# Side-chain changes in a minibinder against an EthD domain-containing protein

We began with an 88-residue minibinder that laid its second and third helices against a mostly helical patch of the target, an EthD domain-containing protein. Every structure and binding outcome here was computed, and none was measured.

The target: MYRIVVNYHHPEDPQAFLEYYRTTHAPLAKNLSGLSNYTWGVAESLDGSQPPYFVSAVLDWPSKEAALADLGSAEGQAASADMANFAQAGASMYALDLETVV

The starting design: SEEEKVRRALEEMAESIRELLETIEKYDPETPEVKAGINILFMGLPGMPGVPPEVFSPENLKKVFGMSKEEQKKWFKELLEYVEELLQ

Predicted structure:
């Protein structure tokens, strides 16, 4: 299982970010046909402080090869280009090759 | 410091561009490795300090995807040189 985490920085207008992400970006990015799972949520810190990121998106594929195929596809290009419409504060990404415990 | 944070961000970007250049050298432009690498780099760049956001616009993304291998190498080498000058 191969996972990509996208951590979005705190935007200037959080409500506009969430509305756009929910109604436009997530439906667009869902077109990545190799996805096993795709979830996102508003971050919170366990101690009540401001978290270092506003939203994390978590995308899973069966393999690294499947992830690269999706990210390199026309659908991947469309998802990349759409980030200019809502992610002006930036984002950071990293990948994991997952080990399953349960 | 803010200066150190900016420097680290630019250093990470330069390293990402170097890794992409290695991928472009190794594979043909139509391969998932090159296409994903370009898309990943462009995803990371709204908000990059010292780089105009227009560099990573949807228009430039489409343009770069249409380039030959040698054109892509030149484009990303020039970008790398620009970023390295910001680090000096």
């Amino acid at each position: 299982m191969y996972r990509i985490v996208v951590n979005y920085h705190h935007p200037e207008d959080p409500q506009a970010f969430l509305e756009y992400y929910r109604t436009t970006h997530a439906p667009l990015a869902k077109n990545l046909s190799g996805l096993s799972n795709y979830t996102w949520g508003v971050a919170e810190s366990l101690d009540g402080s401001q978290p270092p990121y506003f939203v994390s998106a978590v995308l899973d594929w069966p393999s690294k090869e499947a992830a690269l195929a999706d990210l390199g596809s026309a659908e991947g290009q469309a998802a990349s280009a759409d980030m200019a419409n809502f992610a002006q504060a930036g984002a950071s990404m990293y990948a994991l090759d997952l080990e399953t415990v349960v | 410091s803010e200066e150190e944070k900016v420097r680290r961000a630019l250093e990470e970007m330069a390293e990402s561009i170097r890794e992409l250049l290695e991928t472009i050298e190794k594979y043909d432009p139509e391969t998932p490795e090159v296409k994903a690498g370009i898309n990943i780099l462009f995803m990371g760049l709204p908000g990059m300090p010292g780089v105009p956001p227009e560099v990573f616009s949807p228009e430039n993304l489409k343009k770069v995807f249409g380039m030959s291998k040698e054109e892509q190498k030149k484009w990303f080498k020039e970008l790398l040189e620009y970023v390295e000058e910001l680090l000096q």

Along the binder's second helix, P32, A36 and I40 covered the target's L68 and L71, while K35 lay against the target's G72. Binder N39 made hydrogen bonds to target L71 and S80, and binder M43 nestled among target A79, S80, M83 and M93. From the third helix, P58 met the target's A81, and L61 and F65 met its Q77.

## 1. N to Q at position 39

My read on N to Q at position 39 was a loss in predicted affinity. The asparagine had hydrogen-bonded to the target's L71 backbone and rested against Q77 and S80, whereas the glutamine could not be placed reliably. Its extra methylene probably carried the same amide out of register.

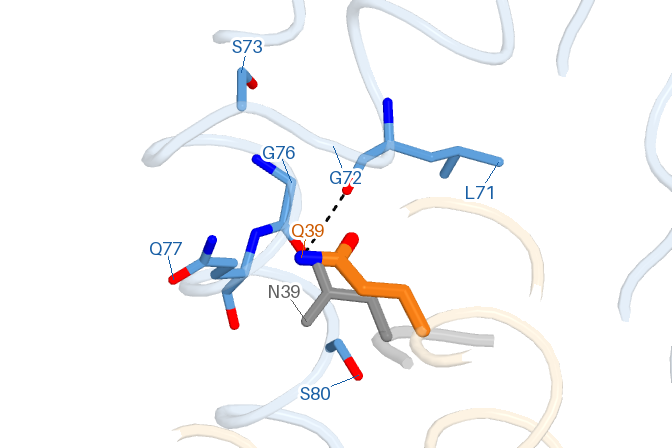
N (gray) to Q (orange) at position 39, with target residues including L71, Q77 and S80 in blue. In every panel, a dashed line is a polar contact in that particular model; the text counts only contacts that most of the models share.

## 2. K to R at position 35

Changing K to R at position 35 left an equally good binder in the prediction. Arginine kept lysine's contact with the target's G72 and added a hydrogen bond to its backbone. That bond may simply have replaced one to water. Lysine stayed.

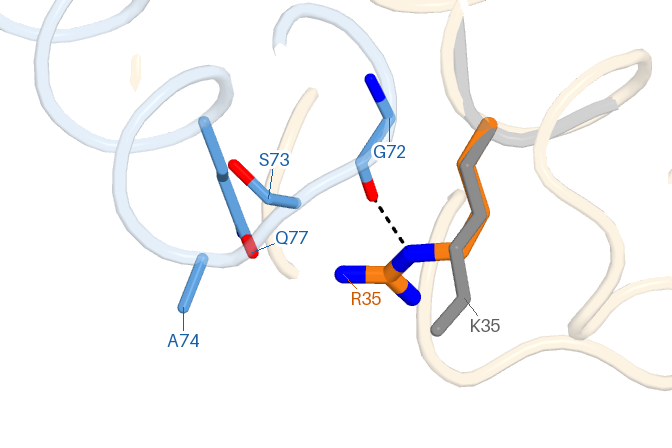
K to R at position 35, with target G72, S73, A74 and Q77.

## 3. A to Q at position 36

With A to Q at position 36, modelled binding moved downward from the starting design. Alanine had sat against the target's L68 and L71, and glutamine found no well-defined position. A long polar side chain presumably fitted poorly where a methyl group had met leucines.

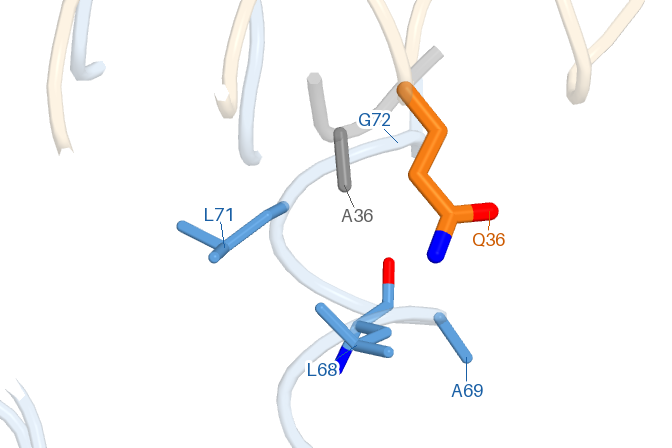
A to Q at position 36, with target L68, A69, L71 and G72.

## 4. F to H at position 65

Predicted binding after F to H at position 65 was much stronger, making this the best design so far. Both rings lay against the target's Q77, so the contacts alone did not explain the gain. Perhaps a smaller, more polar ring better suited the glutamine's amide. H65 was carried forward.

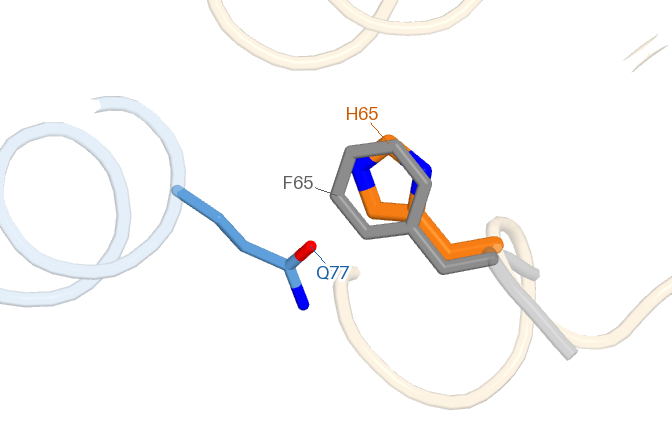
F to H at position 65, with target Q77.

## 5. M to E at position 43

For binding the target, M to E at position 43 was predicted to be far inferior to the best design so far. Glutamate still reached the target's S80, M83 and M93, and even hydrogen-bonded to S80, though it lost A79. The likely cost was stripping water from a charged group to set it beside methionines.

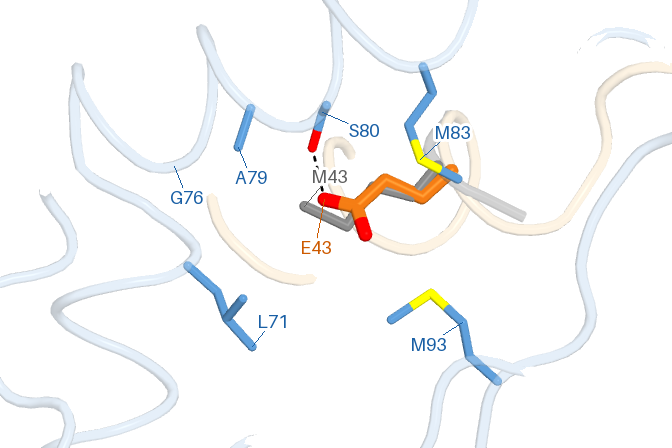
M to E at position 43, with target A79, S80, M83 and M93.

## 6. H to T at position 65

In the variant with H to T at position 65, the binder's computed hold on the target was weaker. Threonine made a hydrogen bond to the target's Q77 in place of the ring's packing. That bond apparently could not make up for histidine's broader surface.

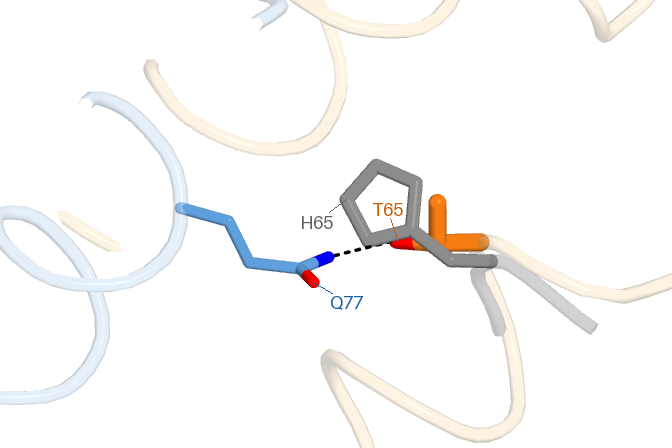
H to T at position 65, with target Q77.

## 7. E to S at position 19

I read E to S at position 19 as making no real difference to predicted affinity. This position lay on the binder's first helix, where neither residue kept up any contact with the target, which probably explains why losing the charge mattered so little.

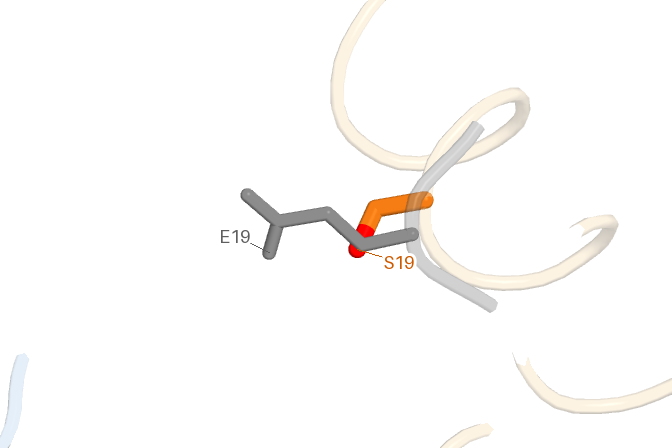
E to S at position 19, with no target residue near enough to draw.

## 8. H to K at position 65

Changing H to K at position 65 left a much weaker binder, by prediction. Histidine had leaned on the target's Q77, but lysine's placement was uncertain. A flexible, charged chain seemed a poor substitute for a compact, largely neutral ring, and histidine remained.

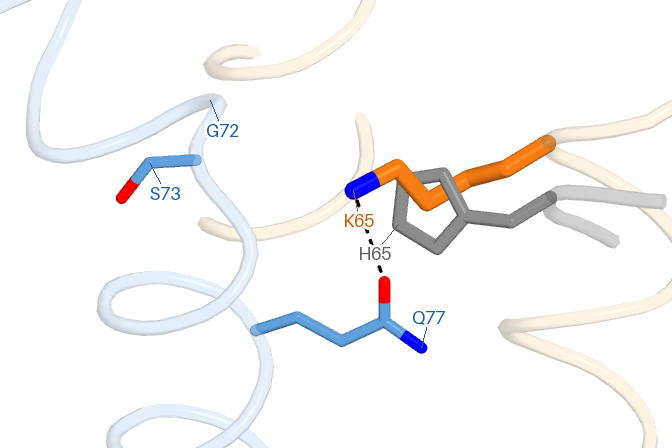
H to K at position 65, with target G72, S73 and Q77.

## 9. P to V at position 46

After P to V at position 46, modelled binding moved sharply upward. Proline, in a binder loop, had only grazed the target's A87 and Q88. Valine settled against M83, A84 and A87, and covering this nonpolar patch plausibly outweighed a lost contact between binder L61 and target S80. With H65 and V46 together, this became the best design so far.

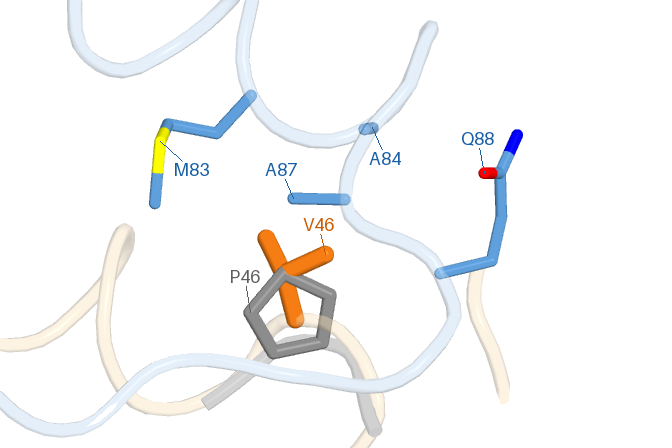
P to V at position 46, with target M83, A84, A87 and Q88.

## 10. G to R at position 47

Binding after G to R at position 47 was predicted to be much weaker. Glycine had just brushed the target's Q88 and G90. Arginine rested against Q88, and binder P58 and L61 gained contacts with target A84 and S80, but neighbouring V46 lost its hold on target A84 and A87. Glycine's backbone freedom may have been what let the loop seat the valine.

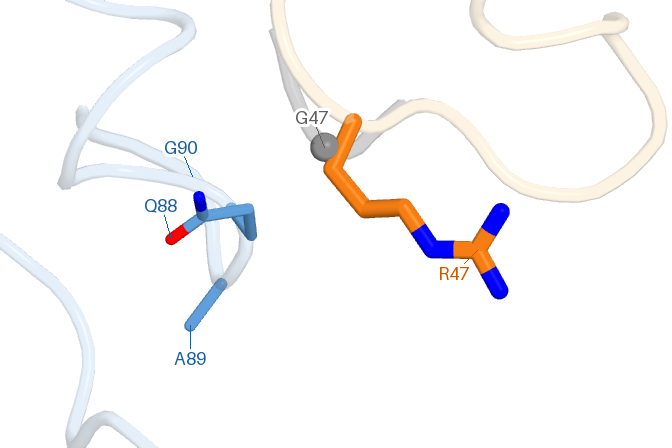
G to R at position 47, with target Q88, A89 and G90.

## 11. V to N at position 46

In expected binding, V to N at position 46 made the binder inferior to the best design so far. Asparagine hydrogen-bonded to the target's backbone at M83 and A87 and stayed against M83, but gave up valine's packing with A84 and A87. Binder P58 and L61 again picked up target A84 and S80. The patch seemed to reward nonpolar cover over hydrogen bonds, and valine stayed.

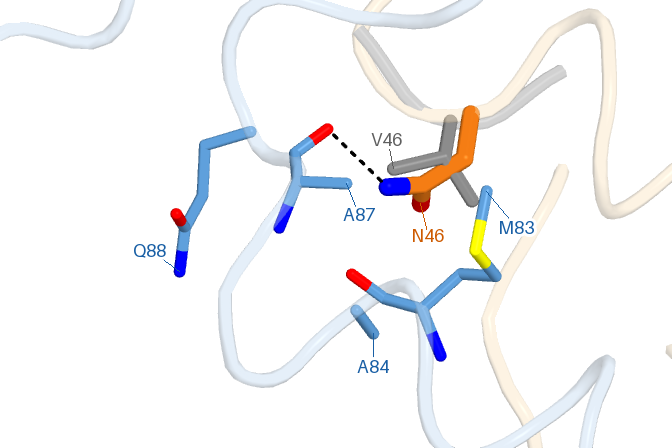
V to N at position 46, with target M83, A84, A87 and Q88.

## 12. I to L at position 40

With I to L at position 40, the binder's modelled grip was essentially unchanged. Both isomers touched the target's L71, suggesting that the placement of the branch mattered little here. Isoleucine was kept.

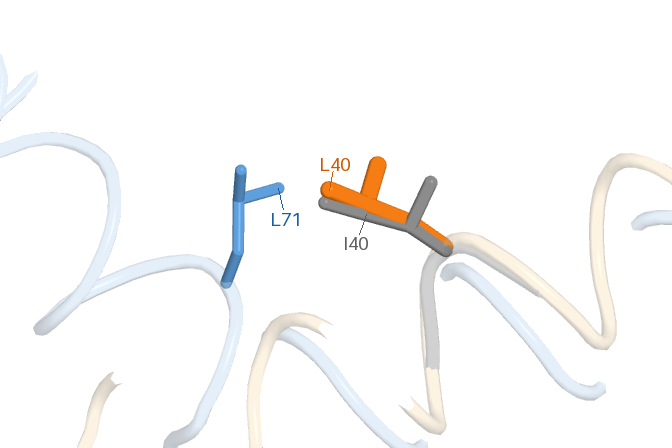
I to L at position 40, with target L71.

## 13. M to S at position 43

My read on M to S at position 43 was no real difference in computed affinity. Methionine had touched the target's S80, M83 and M93, while serine reached only M83. Bulk therefore appeared dispensable, which pointed to charge as glutamate's earlier problem. Methionine remained.

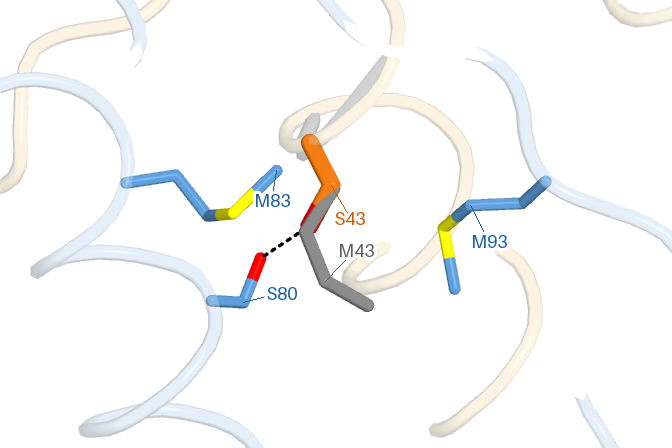
M to S at position 43, with target S80, M83 and M93.

## 14. A to H at position 36

Changing A to H at position 36 left a binder predicted to be far weaker. Histidine still met the target's L68 and L71, but binder P32 lost L68, and binder N39 no longer nestled against target S80. As with glutamine, the likely trouble was size, with the ring disturbing how the helix sat.

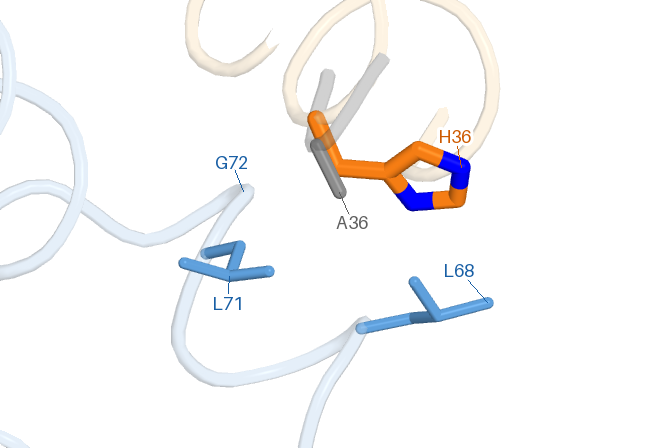
A to H at position 36, with target L68, L71 and G72.

## 15. E to W at position 33

Following E to W at position 33, computed binding moved downward. On the binder's second helix, glutamate and tryptophan alike only skimmed the target's L68. The large ring gained no new packing, and the contacts left the decline unexplained.

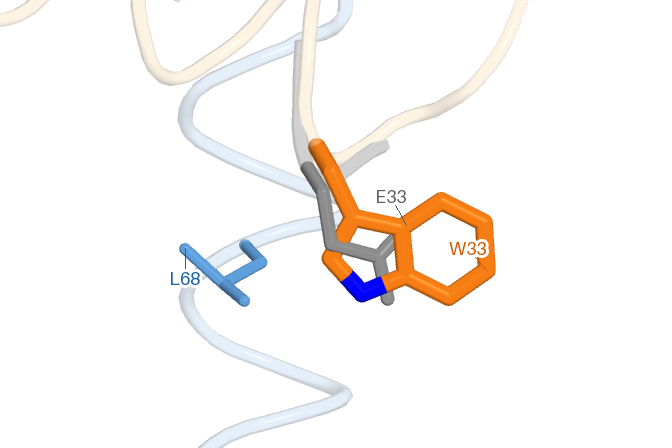
E to W at position 33, with target L68.

## 16. L to I at position 61

Predicted binding after L to I at position 61 was about the same. From the binder's third helix, either residue lay against the target's Q77 and A81, so similar nonpolar bulk presumably did the same job. Leucine stayed.

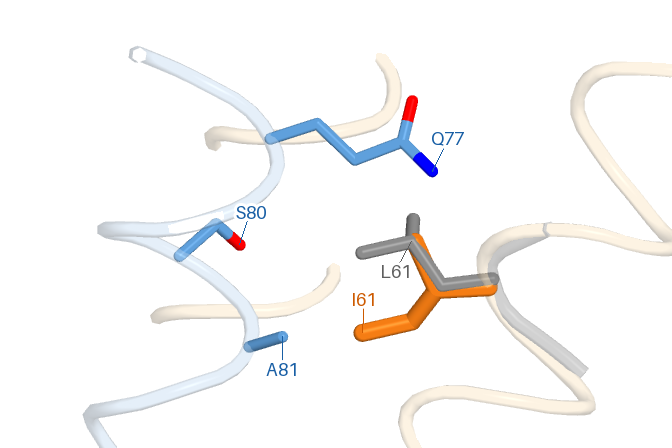
L to I at position 61, with target Q77, S80 and A81.

## What this target wanted from a binder

The best design overall was variant 9, which combined F to H at position 65 with P to V at position 46. It was predicted to bind far better than the start, with a confidently modelled interface.

Its sequence: SEEEKVRRALEEMAESIRELLETIEKYDPETPEVKAGINILFMGLVGMPGVPPEVFSPENLKKVHGMSKEEQKKWFKELLEYVEELLQ

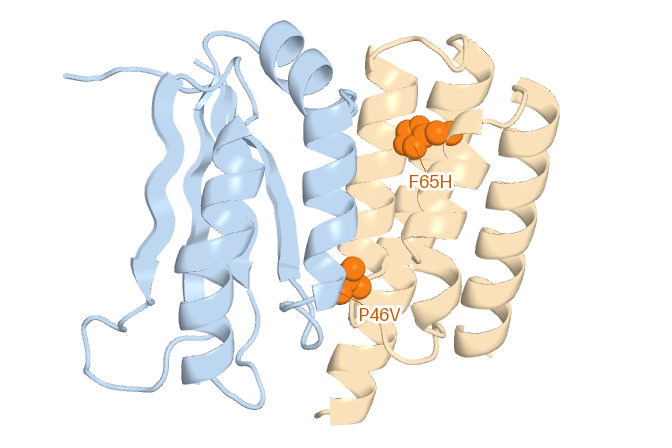
The final complex, with the target pale blue, the binder pale orange and the side chains that differ from the start as orange spheres.

The predictions favored a second helix lying close against the target's L68 and L71, with a small alanine at binder position 36 and an asparagine at 39 to bond with the target's backbone. In the binder's loop, they favored valine at 46 over the target's M83, A84 and A87, with glycine beside it at 47. Facing the target's Q77, histidine was the best residue tried at binder position 65. Binder positions 40 and 61 accepted leucine or isoleucine, 35 accepted lysine or arginine, and 43 accepted methionine or serine.

The predictions argued against bulk at binder position 36, a longer amide at 39, negative charge at 43, arginine at 47, lysine at 65 and tryptophan at 33. New hydrogen bonds from 35, 43, 46 and 65 never came with an improvement, so the modelled preference seemed to be for a close fit that left neighbouring contacts intact.